The target is a nuclear transport factor 2 family protein from Sphingobium.

Target sequence: MQETKHRTAIEILSDFYEKESIFLSPEGGDFSILAENIHPDCVMYQSTSLPYGGEWKGPQGFHDWMKAFGETFSRVDVIESEMLDCGDVVVSRITADATARATGKDLTYQVLQYVKCVDGQLYEFRPYYWDIPALLEALG

Starting minibinder: RRRRRRDEDEESAFSLFLAFFAAFFVVRAALRGGGDGIATFRLTPDYLMIIDYRNNIIIVRRIPQ

Backbone model:
């Protein structure tokens, strides 16, 4: 492909996931490793029906969202992610197994996630959950 | 406060963003290599990656245990 273009959203996400693995490892790391890939004006839009709903802004918002998400789920395992590579956007159809922290219940959920990148950084995350009522029932 | 355990949730944030980080290099190389068909890669013992170059689709799928 061309060299002079900026990295695609899927390439940027791949880099982000590698850094996330380092951050979560036993050696650990500072959140600043992940923050480098997050645009200052980035927003994650989570459905307001969820315990972690709302708009999470910038690197700090993303970090705060990670904590809220971890307070909701004790385990989330991706079963499948089908990623449509749209250049500066990636749309992913994701199936995940999870355990709700409050109830201890296991569940499977699906989400279609829109991710946009600007200036080589993550700029917008917008997940659309297939069945929020079922998710809420398992969450308690 | 729960500080006895690893930073609240040792697995949760890791799983949120498609925990395929061990295969990061393979994903980049496969995407840059290009192609015109379907290619399958073993990312880890637990995950496959399938690239449909014609439709620009990447599938990462957990292998049944």
């Amino acid at each position: 492909m061309q060299e002079t273009k900026h990295r695609t959203a899927i390439e940027i996400l791949s880099d982000f996931y590698e850094k996330e693995s380092i951050f979560l490892s036993p050696e650990g790391g500072d959140f600043s490793i992940l923050a480098e890939n997050i645009h200052p004006d980035c927003v994650m839009y989570q459905s307001t029906s969820l315990p972690y709903g709302g708009e999470w802004k910038g690197p700090q918002g993303f970090h705060d969202w990670m904590k809220a998400f971890g307070e909701t789920f004790s385990r989330v395992d991706v079963i499948e992610s089908e990623m449509l590579d749209c250049g500066d956007v990636v749309v992913s159809r994701i199936t995940a197994d999870a355990t709700a922290r409050a109830t201890g219940k296991d569940l499977t959920y699906q989400v279609l996630q829109y991710v946009k990148c600007v200036d080589g950084q993550l700029y917008e995350f917008r997940p659309y959950y297939w069945d929020i009522p079922a998710l809420l029932e398992a969450l308690g | 406060r729960r500080r006895r355990r690893r930073d609240e949730d040792e697995e949760s944030a890791f799983s949120l963003f498609l925990a395929f980080f061990a295969a990061f290099f393979v994903v980049r190389a496969a995407l840059r290599g290009g192609g015109d068909g379907i290619a399958t890669f073993r990312l880890t013992p637990d995950y496959l990656m399938i690239i449909d170059y014609r439709n620009n689709i990447i599938i990462v799928r957990r292998i049944p245990q």

All structures and binding effects here are computed predictions rather than measurements.

The first design carries R6Q/F21Y, and its predicted binding is about level with the starting sequence. Binder F21 rests against target Y17 and E20, whereas the tyrosine packs against target E18 and hydrogen bonds to it. The binder also shifts, breaking the salt bridge from its R32 to target E11, so gains and losses may cancel. Binder position 6 contributes little either way. The starting design remains the incumbent, the best so far.

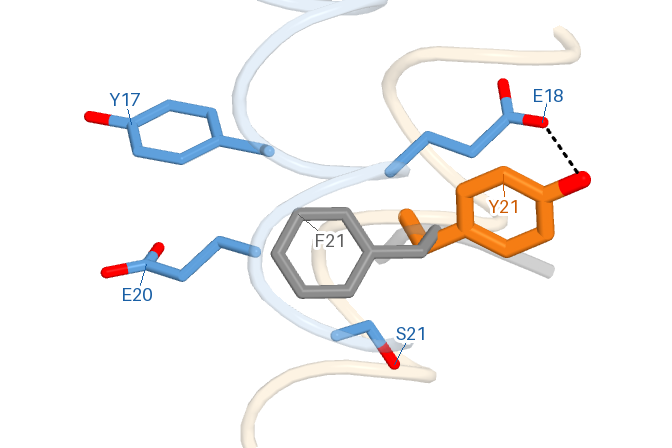
F21Y near target Y17, E18, E20 and S21, with the old side chain gray, the new one orange and target residues blue. Here and below, any dashes link polar atoms that lie close in one sampled model; the description keeps to bonds found in a majority of the models.

Next comes F24N/I57R/I58Y, which hurts predicted binding. In the incumbent, binder F24 touches target S14, I57 lies against target E82, and I58 covers target I10 and M83. The variant has no reliable docking arrangement. Making hydrophobic contact residues more polar could be the cost, but the mutations cannot be judged separately.

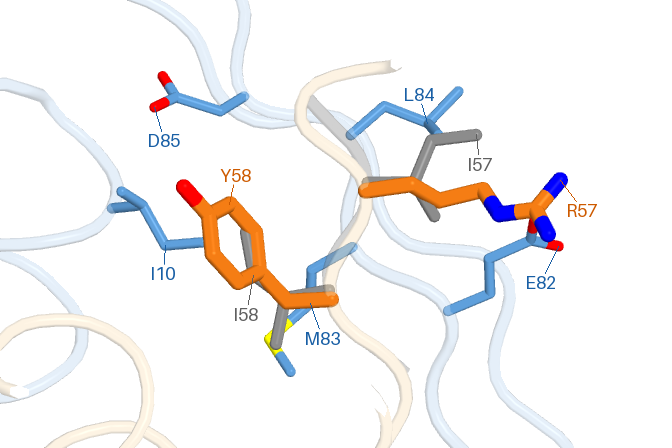
I58Y and I57R with target I10, E82, M83, L84 and D85.

Compared with the incumbent, the binder carrying L18Q/N55R shows a gain in predicted affinity. Binder L18 only grazes target Y17, while glutamine fits among target Y17, E20, S21 and L24 and hydrogen bonds to S21. An amide plausibly suits this partly polar patch better than leucine. The pose also moves, bringing binder F17 onto target M66 and binder F21 onto target L13. Position 55 stays clear of the target, though an indirect effect is possible. Both mutations carry forward.

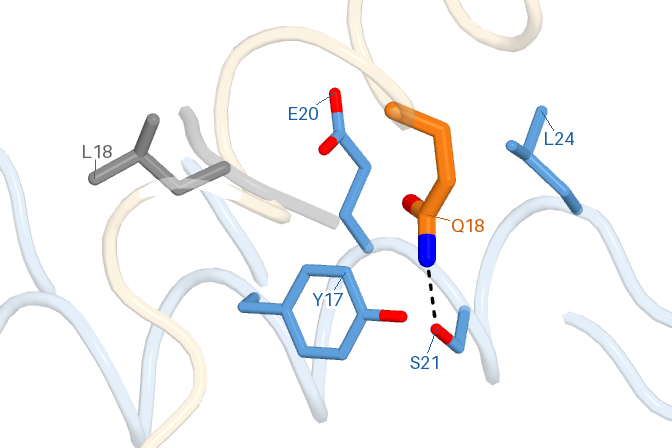
L18Q among target Y17, E20, S21 and L24, with the old binder laid onto the new pose.

F25R/I59T is predicted to weaken binding sharply. It takes away the aromatic ring with which binder F25 meets target Y17, and shortens binder I59, which lies across target E80 and E82. No trustworthy complex emerges, so the contacts cannot say which change matters.

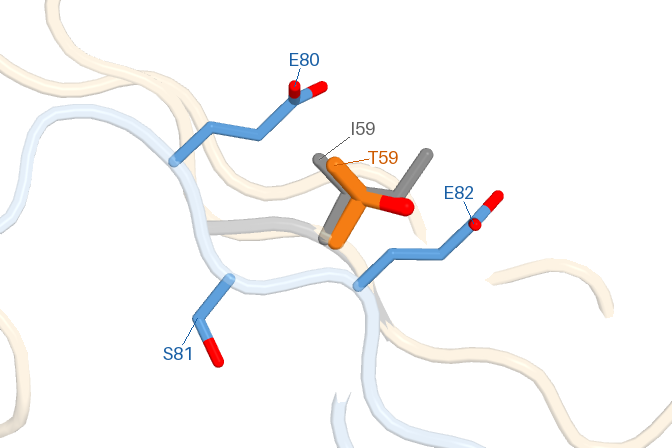
I59T beside target E80, S81 and E82.

With F17W/F24I/I58Y, modelled binding falls below the incumbent's. Binder F17 nestles among target E20, F62, W65 and M66, but tryptophan touches only target S21. Binder F24 packs against target L13, M83 and S92, while isoleucine merely brushes the surface. Y58 keeps its backbone hydrogen bond to target M83 and adds contact with target I10 and D85. The damage therefore seems to lie around the binder's second helix, with the neighboring F14 also losing its hold as the pose shifts.

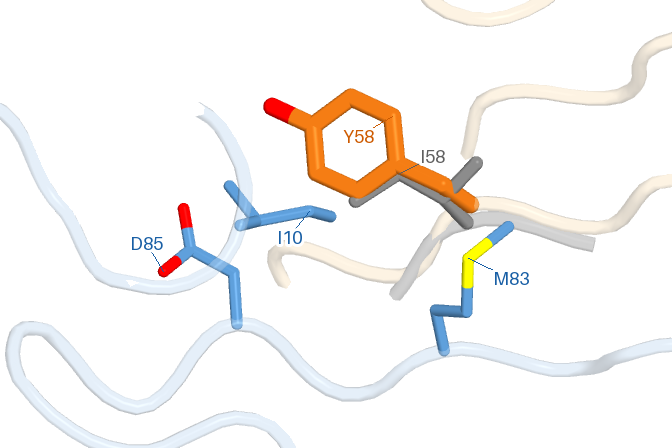
I58Y against target I10, M83 and D85.

A13K/L16F/R28K neither helps nor hurts predicted binding. At binder position 13, lysine gives up alanine's contact with target K67 and G70. F16 keeps leucine's contact with target R75 and adds V76, but leaves G70, F73 and S74. K28 preserves the salt bridge to target D15 and no longer sits close to the like charge of target R7. These look like even trades, and the incumbent stays.

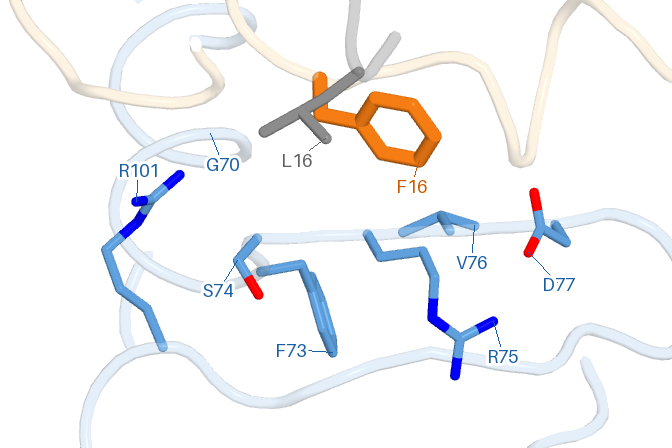
L16F near target G70, F73, S74, R75 and V76.

The binder carrying A13L/F14L/R62S shows a large loss of predicted affinity and cannot be placed with confidence. In the incumbent, binder F14 spreads over target F23, L24, H63 and M66, and binder R62 packs on target I79 while forming a salt bridge with target D97. Leucine offers less surface than the ring, serine cannot replace the charge, and the extra bulk at position 13 may add to the trouble.

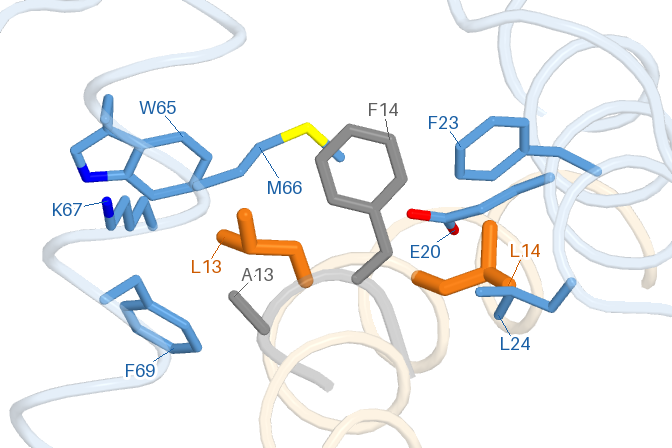
F14L and A13L near target F23, L24, M66 and K67, with the variant laid onto the earlier pose.

Q18L/F25Y/I58K is predicted to weaken binding greatly, again leaving no dependable pose. Returning binder position 18 to leucine removes the side chain that hydrogen bonds to target S21, and Y25 adds a hydroxyl to the ring that meets target Y17. K58 puts a charge where isoleucine lies against target M83. That looks a poor chemical match, although this design does not isolate it.

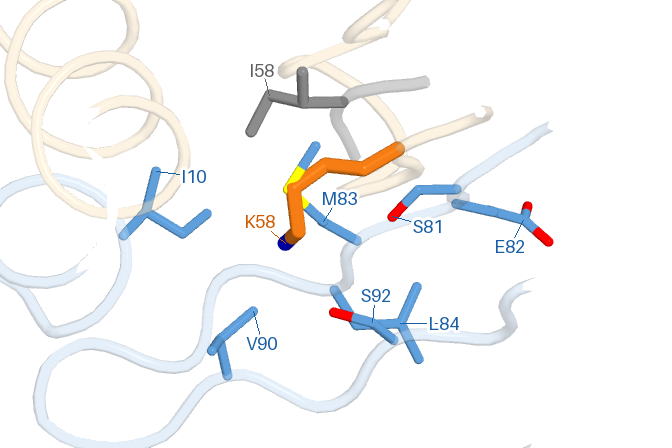
I58K near target I10, M83, L84 and V90, with the variant laid onto the earlier pose.

For F20L/F25R, the prediction is weaker binding than the incumbent's. Binder F20 has little contact to lose, and its leucine replacement finds target Y17. R25, however, surrenders the phenylalanine's packing on Y17 and gains no lasting partner. In the shifted pose, binder F17 also leaves target F62 and W65, so lost aromatic packing is a reasonable explanation.

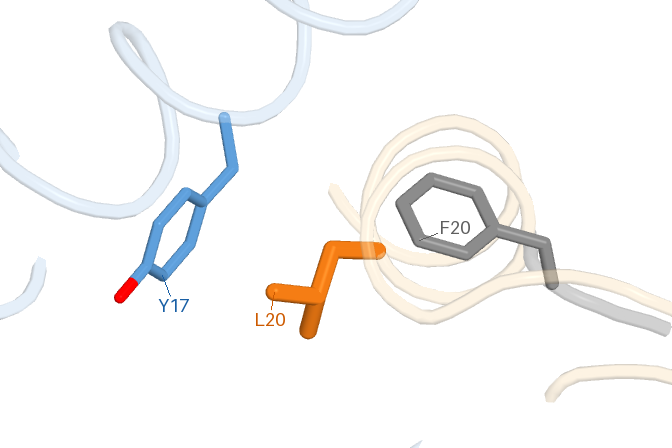
F20L beside target Y17, with the old binder laid onto the new pose.

A23Y/R28H also hurts modelled binding. The small binder A23 tucks against target V78 and I94, with a backbone hydrogen bond to target S81. Tyrosine makes no stable contact, perhaps because it is too large for that space. H28 hydrogen bonds to target E11 but lacks arginine's salt bridge to target D15. As the binder moves, its F21 comes away from target L13, F16 and F62.

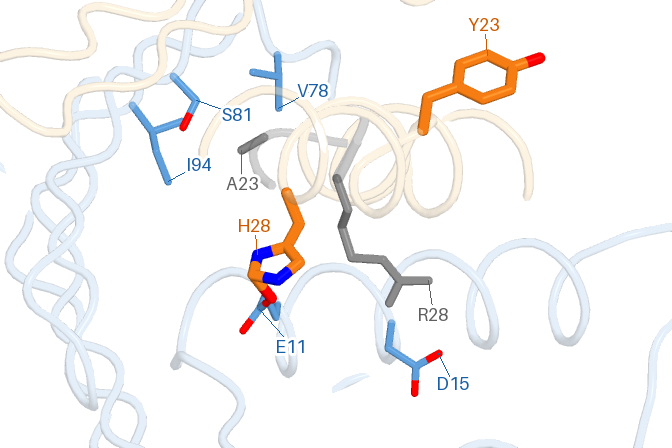
R28H and A23Y with target E11, D15, V78, S81 and I94.

Against the incumbent, F21Y/I57E brings a steep drop in predicted affinity, with no convincing complex. Binder F21 now sits among target L13, F16, F62 and F125, where a hydroxyl may be less welcome than in the starting pose, which tolerated it. Binder I57 lies against target E82 and L84, so glutamate there could be repelled by E82. Either mutation might be responsible.

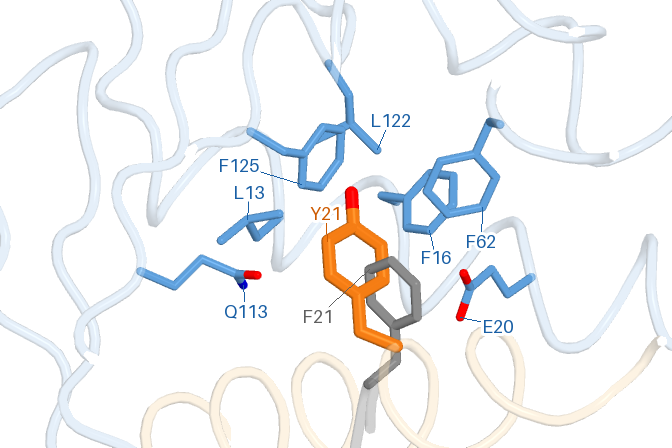
F21Y among target L13, F16, F62 and F125.

A13L/R61I is predicted to weaken binding severely, and the docking becomes uncertain. Binder A13 sits close to target K67 and G70, where a branched leucine may be hard to accommodate. Isoleucine at binder position 61 cannot form arginine's salt bridge to target E80. Both designs containing A13L also remove an arginine from the binder's third strand, so the two explanations remain entangled.

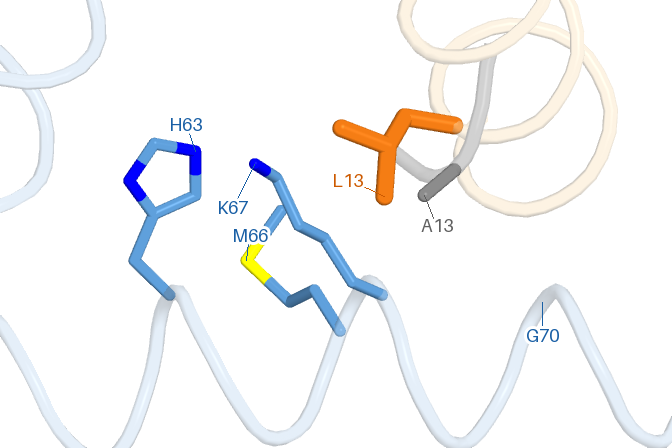
A13L near target H63, M66, K67 and G70.

E11K/A19V/F21M comes out behind the incumbent in predicted binding. Binder positions 11 and 19 have at most glancing contact, before or after. The larger change is at binder position 21, where phenylalanine occupies the hydrophobic cluster of target L13, F16, F62 and F125, and methionine instead lies on target Y17, E18 and S21. The pose shifts and binder Q18 loses its hydrogen bond to target S21, which may compound the loss.

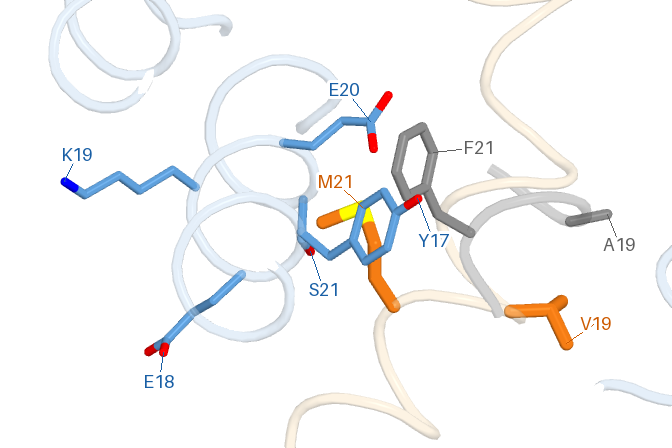
F21M and A19V with target Y17, E18, E20 and S21, the old binder laid onto the new pose.

A19E/Y47H likewise hurts predicted binding. Binder E19 places a negative charge near target D77, where alanine is neutral. H47 retains tyrosine's hydrogen bond to the backbone of target V78 but no longer packs against that residue. Repulsion and thinner packing could both contribute, as could binder F21 slipping off target F62 and F125.

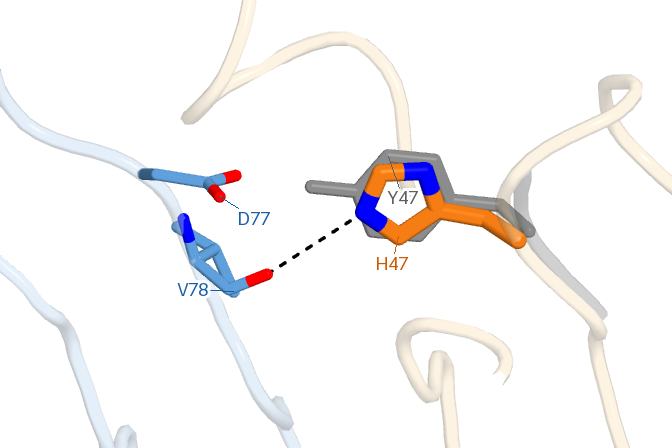
Y47H beside target D77 and V78.

The binder carrying F17A/F25R/N56R shows a large gain in predicted affinity. Binder position 17 loses its ring contacts with target E20, F62, W65 and M66, but in the new pose both A17 and binder A13 form backbone hydrogen bonds with target V76. Removing the ring may let the backbone settle there. R25 forms a salt bridge with target E18, and R56 adds packing against target D85 while keeping the backbone bond. F25R also appears in two earlier losing designs, so its value probably depends on the pose. The three mutations share the credit and carry forward into the new incumbent.

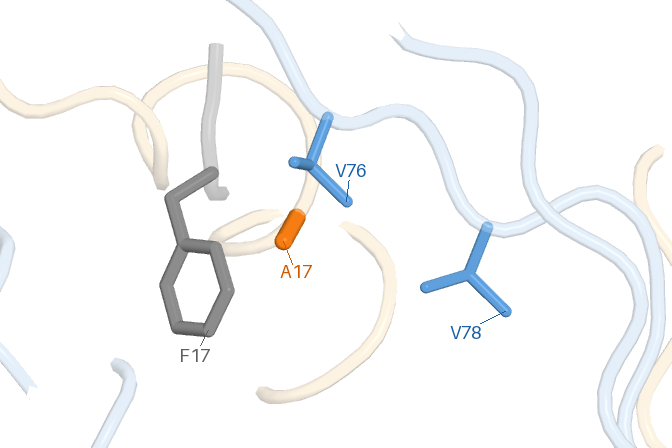
F17A beside target V76 and V78, with the old binder laid onto the new pose.

F20L/I58G/I59T is predicted to leave binding roughly unchanged. Binder L20 keeps contact with target Y17 and exchanges V78 and S81 for I94. G58 loses isoleucine's packing on target I10 and M83 but retains the backbone hydrogen bond to M83, while T59 still lies across target E80 and E82. The shifted pose gives the binder new hydrogen bonds to target F73 and R101, possibly offsetting the one that binder A13 loses with target V76. The incumbent stays.

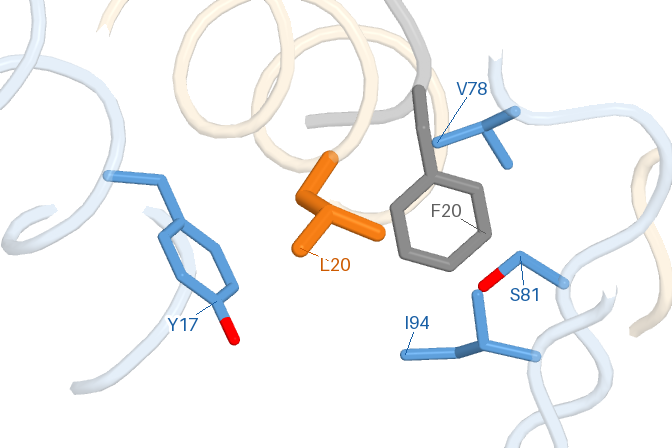
F20L near target Y17, V78, S81 and I94, with the old binder laid onto the new pose.

The best design overall is the starting sequence with F17A/L18Q/F25R/N55R/N56R. It is predicted to bind far better than the start, with a confidently modelled interface.

Final sequence: RRRRRRDEDEESAFSLAQAFFAAFRVVRAALRGGGDGIATFRLTPDYLMIIDYRRRIIIVRRIPQ

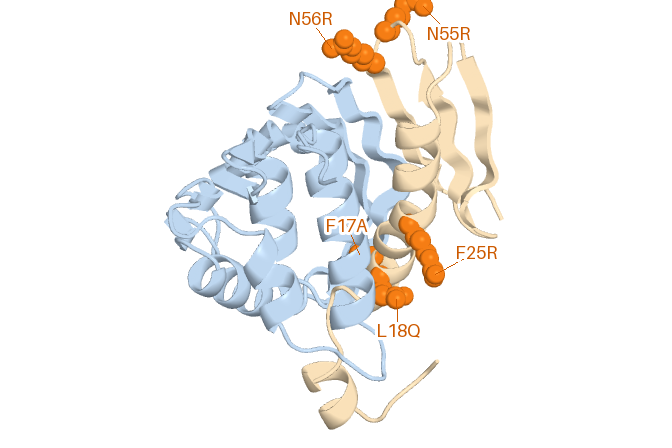
The final complex, with the target pale blue, the binder pale orange and side chains that differ from the start as orange spheres.

For this target, the predictions favor a binder that pairs with its exposed strand while laying a helix alongside. Binder positions 56, 58, 60 and 62 make backbone hydrogen bonds to target D85, M83, S81 and I79, and Y47 bonds to the backbone of target V78. That pairing seems to matter more than the side chain at 58, where glycine is tolerated in one combination. Arginines at binder positions 61 and 62 complement target E80, D77 and D97, and isoleucine at 57 covers target E82 and L84.

In and just before the helix, the favored pattern has small residues at binder positions 13 and 17, whose backbones meet target V76. Phenylalanines at 14, 21 and 24 cover target L24, M66, Y17 and M83, while position 20 can take leucine. Glutamine at 18 reaches target S21, and arginines at 25 and 28 face target E18.

The predictions argue against acidic residues near target D77 or E82, a bulky residue at binder position 23, and removing the strand's arginines or the aromatics at 14, 21 and 24. Each warning comes from combined mutations, and because the pose moves readily, a side chain is best judged together with its neighbors.